# Mutating a nanobody against a DUF4258 protein

The target was a DUF4258 domain-containing protein from Chitinophaga caeni.

Target sequence: MKIIIMSIVVITCLNSGLYSQSMVQQQRIARKMMDTLGLTREKMKRIYNVNISLQELKYEARRQHTNIDSIQVLFQSIENRRDSLYRIIIADSVLFSTYKRKKVQLVSIE

Starting nanobody, numbered sequentially rather than by an antibody scheme: DVQLVESGGGLVQPGGSLRLSCAASESISGISMMAWYRQGPGEQRELVAVILKGGSTDYADSVKGRFTISRDNAKNMVYLLMSNLRPEDTAVYYCNRNEFGPWGQGTQVTVSS

The predicted pose of the binder on its target:
Amino acid sequence: MKIIIMSIVVITCLNSGLYSQSMVQQQRIARKMMDTLGLTREKMKRIYNVNISLQELKYEARRQHTNIDSIQVLFQSIENRRDSLYRIIIADSVLFSTYKRKKVQLVSIE
Amino acid sequence: DVQLVESGGGLVQPGGSLRLSCAASESISGISMMAWYRQGPGEQRELVAVILKGGSTDYADSVKGRFTISRDNAKNMVYLLMSNLRPEDTAVYYCNRNEFGPWGQGTQVTVSS
């Protein structure tokens, strides 16, 4: 019984590991945003949801295009959308300016 | 890729309402985000409203409380219900799922007394 239970847990963890790591990374970015900018937990959750959706857009861009210049243009468009969505969520011009200055530090990981 | 066609624009008086529609050529249930943008005369295109796959929505401050984005996955439709319209809402409105496809023709909304 113990060996069977351990085997089931290991298989379950392996099947979810890649997805969980992506979510954990986006959650860390959202937490770092909250901690650095002094955001509410509600705003952090909205940033996390945006982060997940933007990451899906970047994956789609890589799947649909092979030209590196085209992908870079699309990534810049996605980053412009991140800024627009973050401006809405942060809802404070001083804090948004701080985010822009620190953007590489906060969200630079692709 | 999913093709999107905007409709429902028109001429309306201040304080009026319109519902914009965005018809998708394919299923939208798996699409991570859908958005409405607008571009006024001589202005840059700006994000107005977004709806995420999980159902969460966000709005530009200028329209918050007056506009509602929604989606109907069964009909492959995204809507923008606009209430209490103001002259500054005059713009061409565009529906967009991502940054990859070309922008459509949009639908003109004109708010004038």
């Amino acid at each position: 019984m113990k060996i069977i239970i351990m085997s089931i847990v290991v298989i379950t963890c392996l099947n979810s590991g890649l997805y969980s790591q992506s979510m954990v990374q986006q959650q860390r970015i959202a937490r770092k945003m909250m901690d650095t900018l002094g955001l509410t937990r509600e705003k952090m959750k909205r940033i996390y949801n945006v982060n997940i959706s933007l990451q899906e857009l970047k994956y789609e861009a890589r799947r649909q295009h092979t030209n590196i210049d085209s992908i870079q243009v699309l990534f810049q468009s996605i980053e412009n959308r991140r800024d627009s969505l973050y401006r809405i969520i942060i809802a404070d011009s001083v804090l948004f300016s701080t985010y822009k200055r620190k953007k590489v530090q906060l969200v630079s990981i692709e | 890729d999913v093709q999107l066609v905007e409709s429902g624009g028109g001429l309306v008086q201040p304080g009026g309402s319109l519902r914009l529609s965005c018809a998708a050529s394919e299923s939208i249930s798996g699409i991570s985000m859908m958005a409405w943008y607008r571009q006024g005369p001589g202005e840059q295109r700006e994000l107005v409203a977004v709806i995420l796959k999980g159902g969460s929505t966000d709005y530009a401050d200028s329209v918050k409380g007056r506009f509602t984005i929604s989606r109907d996955n069964a009909k492959n439709m995204v809507y923008l219900l606009m209430s209490n319209l103001r002259p500054e809402d005059t713009a061409v409105y565009y529906c967009n799922r991502n940054e990859f496809g070309p922008w459509g023709q949009g639908t003109q909304v004109t708010v004038s007394s």

All structures and binding effects described here were computed, not measured.

## Trial 1: D58G+Y59L

In the binder's CDR2, Asp58 formed a salt bridge with target Arg46 and lay against target Ile88, which binder Tyr59 only grazed. Predicted binding was weaker with D58G+Y59L, so the starting design remained the running best. The variant could not be placed reliably. Losing the acid opposite Arg46 was a plausible cause, though neither mutation was tested alone.

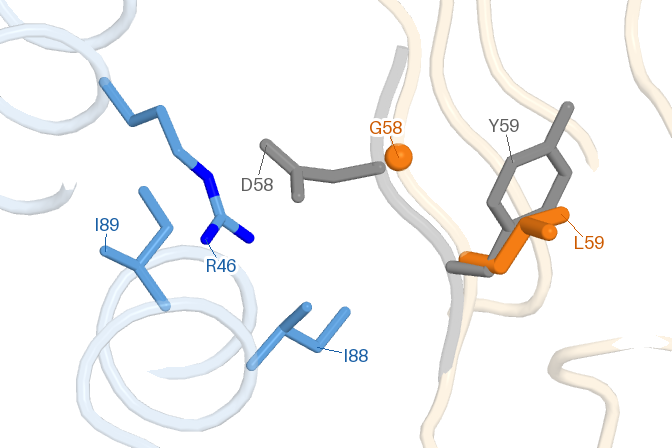
D58G+Y59L overlaid on the earlier pose near target Arg46, Ile88 and Ile89, with old side chains gray, new ones orange and target residues blue. The close-ups each come from a single predicted structure, whose polar contacts are dashed; the text counts only contacts that most of the models share.

## Trial 2: V50W+N98W

Binder Val50 in CDR2 rested on target Leu85, while Asn98 in CDR3 brushed target Arg81. The double tryptophan variant underperformed in silico and was dropped. No dependable pose emerged, perhaps because one or both large rings lacked room.

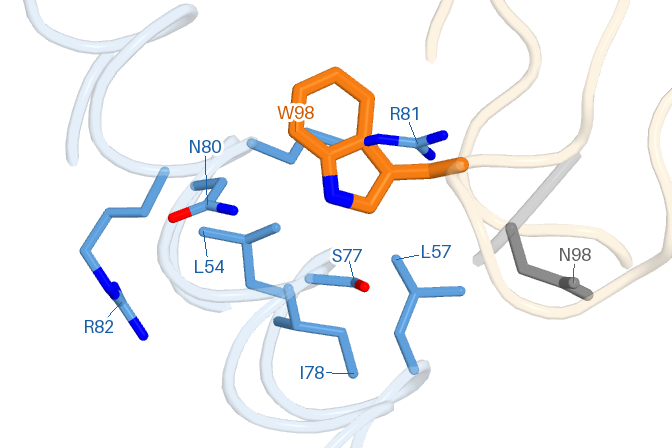
N98W overlaid on the earlier pose, with target residues including Leu57, Ile78 and Arg81.

## Trial 3: Y59H+R97V

Binder Tyr59 lay at the edge of target Ile88, and Arg97 in CDR3 made a backbone hydrogen bond to target Arg81. Predicted affinity was essentially unchanged, and the pair was not kept. His59 still grazed Ile88, Val97 retained the bond, and binder Asn98 added another backbone bond to Arg81. Main-chain bonding can survive a change of side chain, which may explain the tolerance.

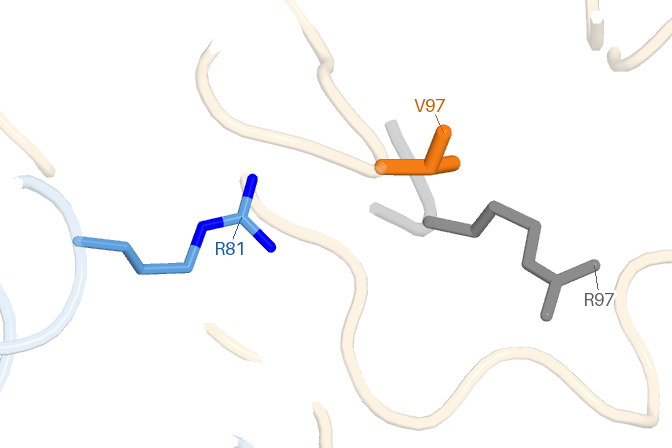
R97V beside target Arg81.

## Trial 4: S56E+F100W

Binder Ser56 in CDR2 scarcely reached target Asn49, and Phe100 in CDR3 sat against target Leu74. Predicted affinity increased, making S56E+F100W the running best.

The binder's new Glu56 formed a salt bridge with target Arg46 and contacted Ile89. Trp100 spread across target Leu57, Glu60, Ala61, His65 and Leu74 and hydrogen-bonded to Gln64, as a larger ring with an NH donor can. These gains apparently outweighed the loss of binder Met33's contact with Ser53, Leu52's with Asn49 and Arg97's backbone bond, but the two mutations' shares were not separated.

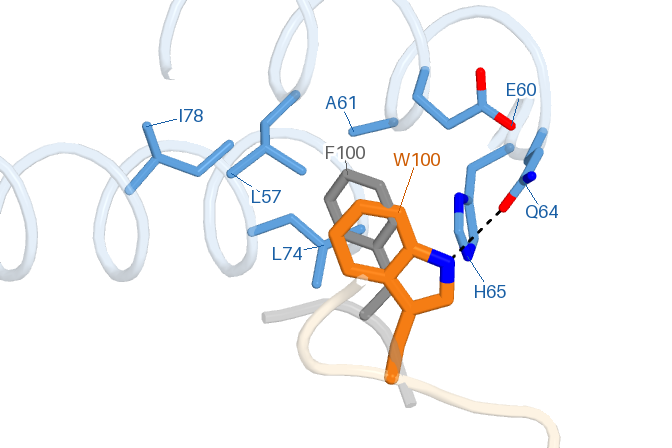
F100W among target Leu57, Glu60, Ala61, Gln64, His65 and Leu74.

## Trial 5: V50E+R97M

In the running best, binder Val50 lightly touched target Arg81, and binder Arg97 skimmed target Leu57. The variant was a far poorer predicted binder and was discarded. It had no trustworthy pose. Burying a charge near target Leu85 may have cost more than nearby Arg81 could repay, although R97M could also have contributed.

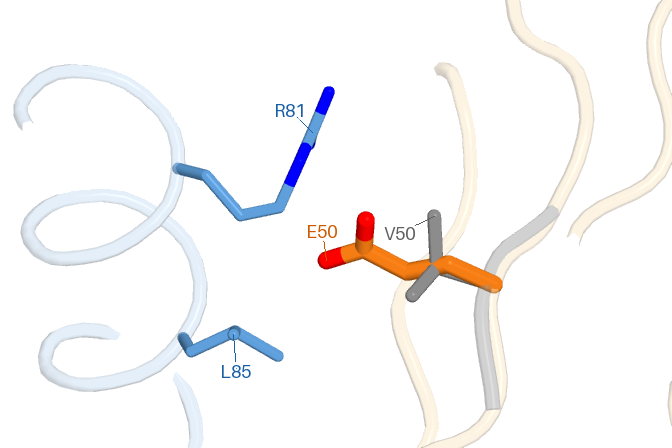
V50E overlaid on the earlier pose near target Arg81 and Leu85.

## Trial 6: E56I

Binder Glu56 lay against target Arg46 and Ile89, pairing its charge with the arginine. Isoleucine left predicted binding about the same, so glutamate stayed. Ile56 touched both residues without the salt bridge, suggesting that the bridge was dispensable or that nonpolar contact made up for it.

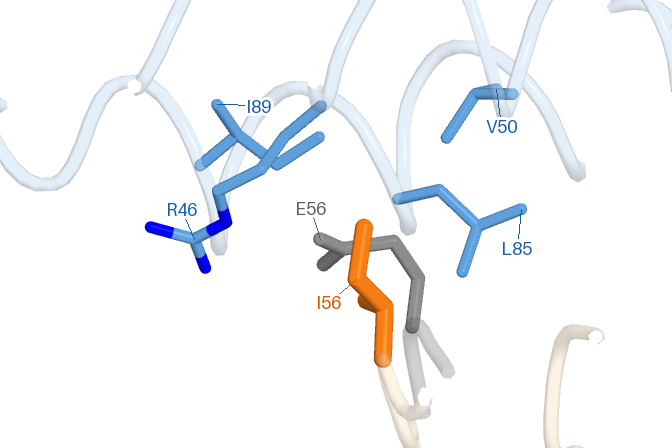
E56I with target Arg46, Val50, Leu85 and Ile89.

## Trial 7: L52P

Leu52 in the binder's CDR2 nestled against target Val50, Ser53 and Leu85. With proline there, predicted affinity decreased sharply, and leucine was retained. The complex was too uncertain to assign contacts. Proline has less reach and no backbone NH, so it may have both removed packing and distorted the loop.

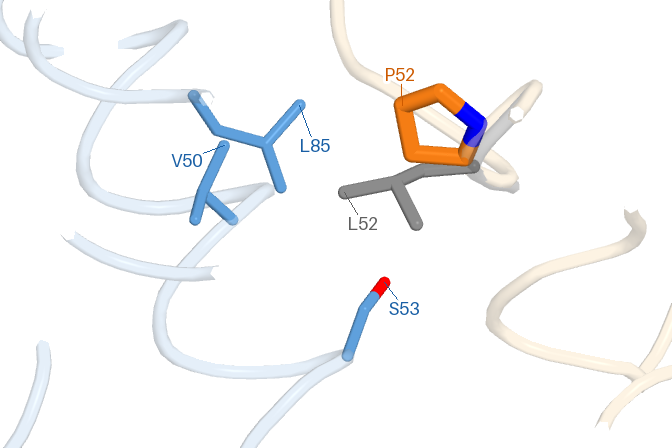
L52P overlaid on the earlier pose near target Val50, Ser53 and Leu85.

## Trial 8: E56Q+R97E

Binder Glu56 bridged to target Arg46 and touched Ile89, while binder Arg97 made only slight contact with target Leu57. Predicted binding was much weaker, and the pair was rejected. No reliable pose was found. Since E56I had removed the same charge without penalty, suspicion fell on R97E, whose new acid might have been repelled by target Glu60.

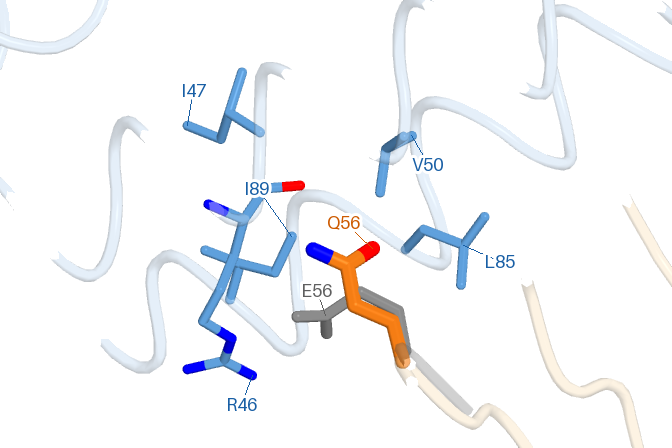
E56Q overlaid on the earlier pose, with target residues including Arg46 and Ile89.

## Trial 9: L52Q+R97V

Binder Leu52 covered target Val50, Ser53 and Leu85, and binder Arg97 just reached target Leu57. This variant underperformed badly in silico and was set aside. Its placement was uncertain. R97V had been tolerated in trial 3, albeit in another background, so a polar glutamine on a largely nonpolar patch was the likelier problem.

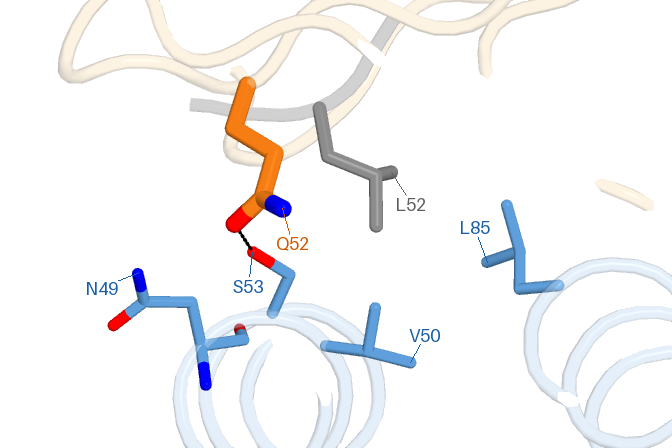
L52Q with target Asn49, Val50, Ser53 and Leu85.

## Trial 10: V50Q

Binder Val50 had only a glancing contact with target Arg81. Glutamine alone produced a far poorer predicted binder, and valine stayed. There was no credible pose to inspect. Together with the tryptophan and glutamate variants, this suggested that position 50 needed a small nonpolar side chain, either to fit near target Leu85 or to support the nanobody's own structure.

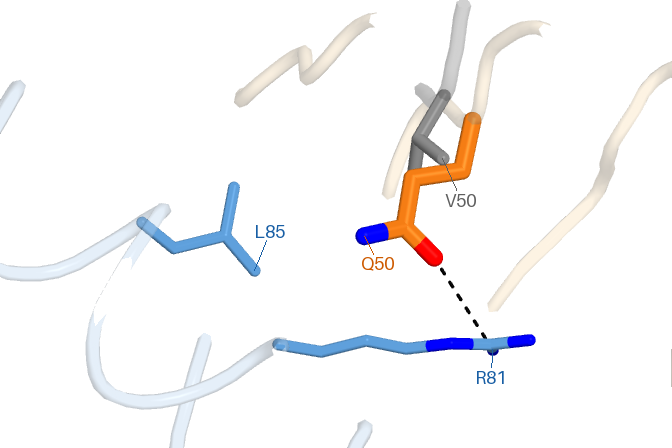
V50Q beside target Arg81 and Leu85.

## Trial 11: T57N+W100L

Binder Thr57 in CDR2 skirted target Leu85 and Ile88. Binder Trp100 spanned target Leu57, Glu60, Ala61, His65 and Leu74 and bonded to Gln64. The variant roughly matched the running best in silico and did not replace it.

Asn57 remained peripheral, and Leu100 kept Leu57, Glu60 and Ala61. Binder Gly101 gained a backbone hydrogen bond to Gln64 and binder Val50 settled against Arg81, while Glu99 lost its salt bridge to that arginine. A smaller hydrophobe at 100 seemed sufficient when its neighbors adjusted.

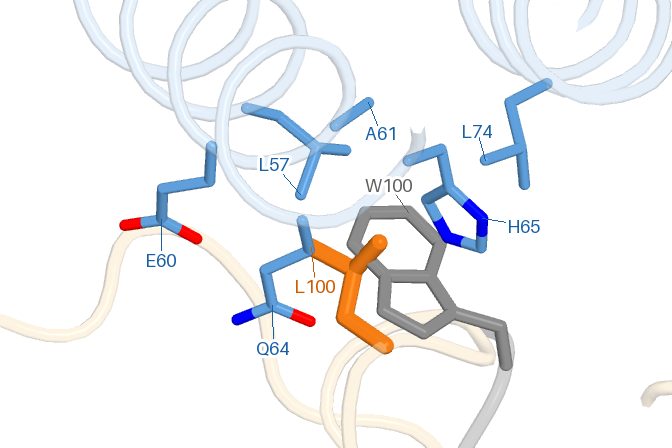
W100L among target Leu57, Glu60, Ala61, Gln64, His65 and Leu74.

## Trial 12: S32P

Ser32 in the binder's CDR1 contacted target Ser53 and target Glu56, hydrogen-bonding to the latter. Predicted binding was much stronger with proline, and S32P joined the running best.

Pro32 gave up the hydrogen bond but kept both neighbors and added target Leu57. Binder Met33 gained target Ser53 and Leu54, and framework Leu47 gained target Ile88. Meanwhile binder Glu56 parted from target Arg46, and Trp100 from target His65. The proline ring probably supplied nonpolar surface and held CDR1 in a shape that suited the target helix.

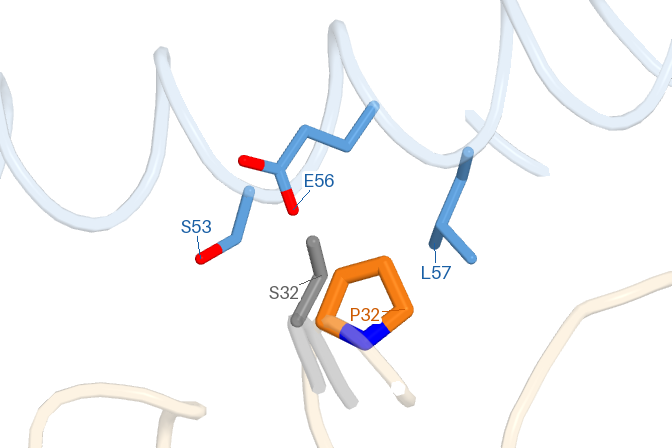
S32P with target Ser53, Glu56 and Leu57.

## Trial 13: D58E+E99A

Binder Asp58 formed a salt bridge with target Arg46. Binder Glu99 in CDR3 formed another with target Arg81 and also touched Ser77. The variant far outperformed the running best in silico and took its place.

The longer Glu58 kept the Arg46 bridge and reached target Ile89, while Ala99 still lay against Arg81. Binder Glu56 picked up target Asn49, whereas Leu52 lost target Val50 and Trp100 lost target Ala61. Extra reach at 58 may have helped, as may shedding a charge at 99 that was costly to strip of water. Neither mutation was isolated.

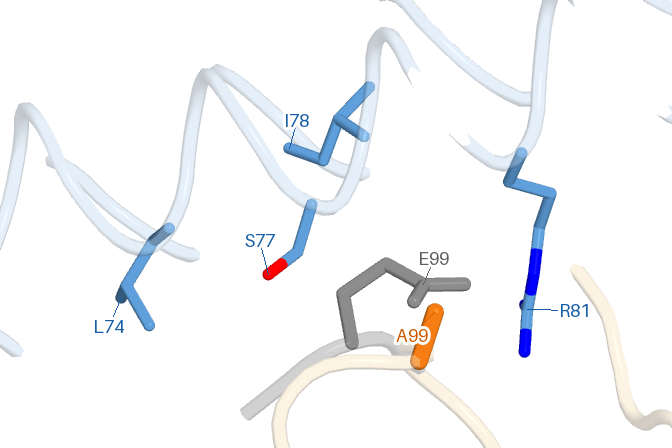
E99A with target Leu74, Ser77, Ile78 and Arg81.

## Trial 14: P32V+L52I

Binder Pro32 sat against target Ser53, Glu56 and Leu57, and binder Leu52 now leaned on target Asn49. Predicted affinity decreased, so neither mutation was kept. Val32 touched the same residues, Ile52 shifted to target Val50 and Ser53, and binder Tyr37 and Trp100 gained some packing. However, binder Arg97 lost a salt bridge to target Glu60 and its backbone bond to Arg81, both present in the running best. Those losses, or a looser CDR1, could have explained the decline.

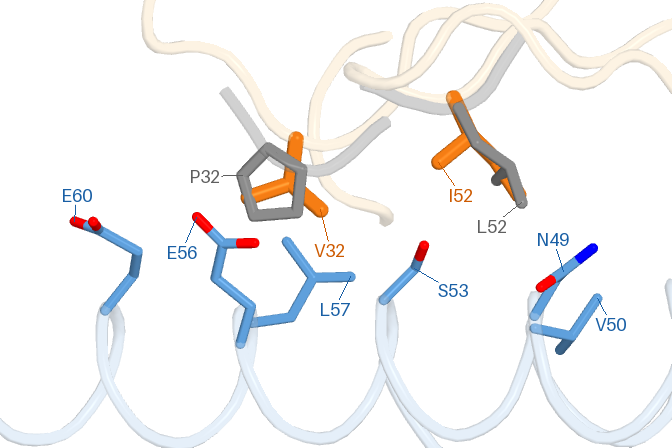
P32V+L52I with target Asn49, Val50, Ser53, Glu56, Leu57 and Glu60.

## Trial 15: L52A+N96Y

Binder Leu52 contacted target Asn49, and Asn96 in CDR3 hydrogen-bonded to target Arg81. The result was a poorer predicted binder, which was not carried forward. Ala52 only brushed target Ser53, and Tyr96 grazed Arg81 without the bond. Binder Pro32, Met33 and Leu47 also lost some contact, though Trp100 regained Ala61. Each mutation removed an interaction, so either might have been responsible.

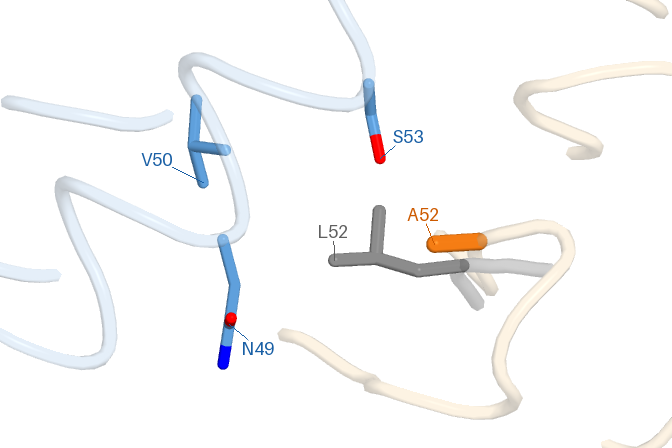
L52A with target Asn49, Val50 and Ser53.

## Trial 16: M33V

Met33 in the binder's CDR1 stretched across target Ser53, Leu54, Arg81 and Leu85. Valine made predicted binding weaker, and methionine was retained. Val33 kept Ser53 and Arg81 and added Leu57 but lost Leu54 and Leu85. The short, branched side chain probably could not reach as far between the target's helices.

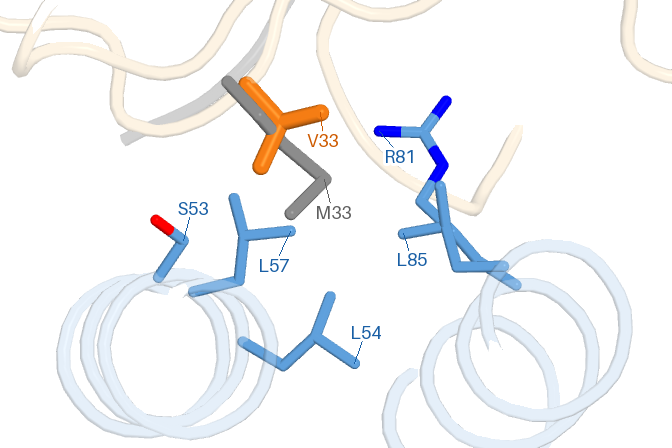
M33V among target Ser53, Leu54, Leu57, Arg81 and Leu85.

## Trial 17: E58R+N98Y

Binder Glu58 paired with target Arg46 and lay against Ile89, while binder Asn98 was marginally in contact with target Leu57 and Arg81. Predicted affinity decreased steeply, leaving the running best in place. The variant had no well-defined pose. Repulsion between Arg58 and Arg46 was a likely cause, but a bulky ring at 98, also present in trial 2, could have added to it.

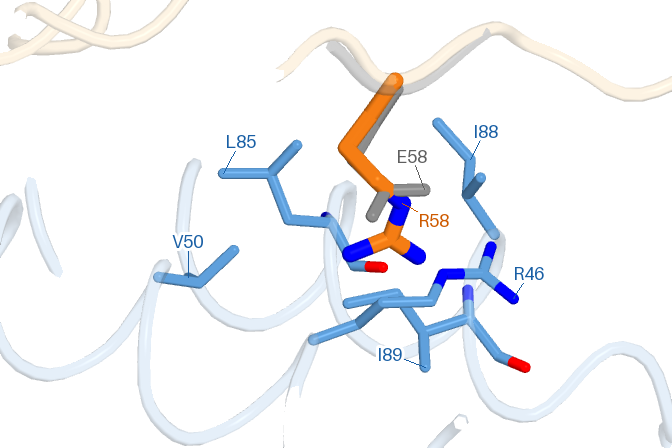
E58R overlaid on the earlier pose, with target residues including Arg46, Ile88 and Ile89.

## Trial 18: Y59N

Binder Tyr59 still only grazed target Ile88. Predicted binding held about level, and the mutation was not adopted. Asn59 was equally peripheral. Binder Tyr37 and Trp100 gained contact with target Arg81 and Ala61 respectively, and binder Glu56 lost Asn49. As with histidine earlier, the side chain at 59 appeared to matter little.

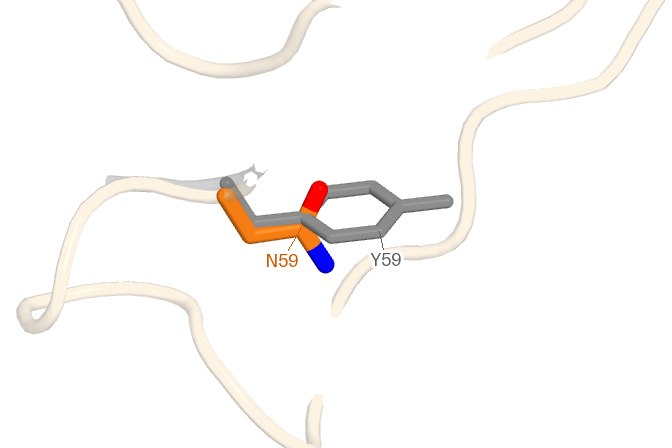
Y59N, with no target residue close enough to be drawn.

## The design with S32P+S56E+D58E+E99A+F100W

The overall best came from trial 13 and included the mutations from trials 4 and 12. It was a far better predicted binder than the start, with a confidently modelled interface.

Final sequence: DVQLVESGGGLVQPGGSLRLSCAASESISGIPMMAWYRQGPGEQRELVAVILKGGETEYADSVKGRFTISRDNAKNMVYLLMSNLRPEDTAVYYCNRNAWGPWGQGTQVTVSS

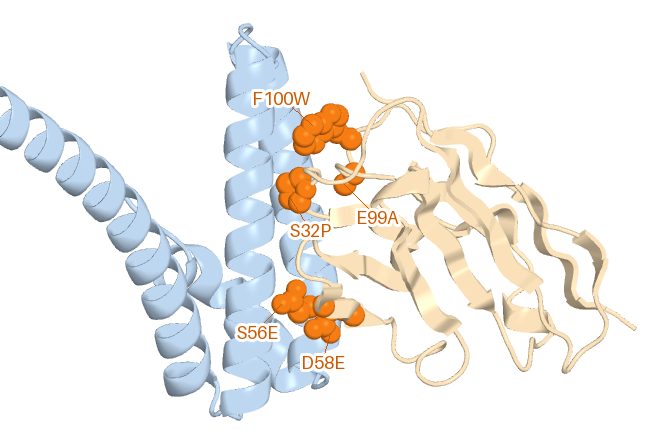
The whole final complex, with the target pale blue, the binder pale orange and the side chains that differ from the start as orange spheres.

The predictions favored nonpolar side chains fitted to the target's helices. These were a rigid Pro32 against target Ser53, Glu56 and Leu57, a long Met33 reaching target Leu54 and Leu85, a small valine at binder position 50 and a leucine at 52. Position 100 suited a sizeable hydrophobe: tryptophan ended against target Leu74 and Ile78, though leucine was tolerated alongside T57N. Framework Leu47, never mutated, covered target Ser84, Leu85 and Ile88.

Around that core, the favored design met target Arg46 with an acid at 58, and target Arg81 with a small Ala99 and hydrogen bonds from Tyr37, Asn96 and the Arg97 backbone. Binder Lys53 and Arg97 paired with target Glu56 and Glu60 respectively. Not every salt bridge was needed, since those from binder positions 56 and 99 were lost in variants with stronger predicted binding.

The predictions disfavored glutamine at binder position 50, proline at 52 and valine at 33. With less certainty, because the mutations came in pairs, they also argued against bulk or charge at 50, other replacements for Leu52, removing or reversing the acid at 58, an acid at 97, and aromatic rings at 96 or 98.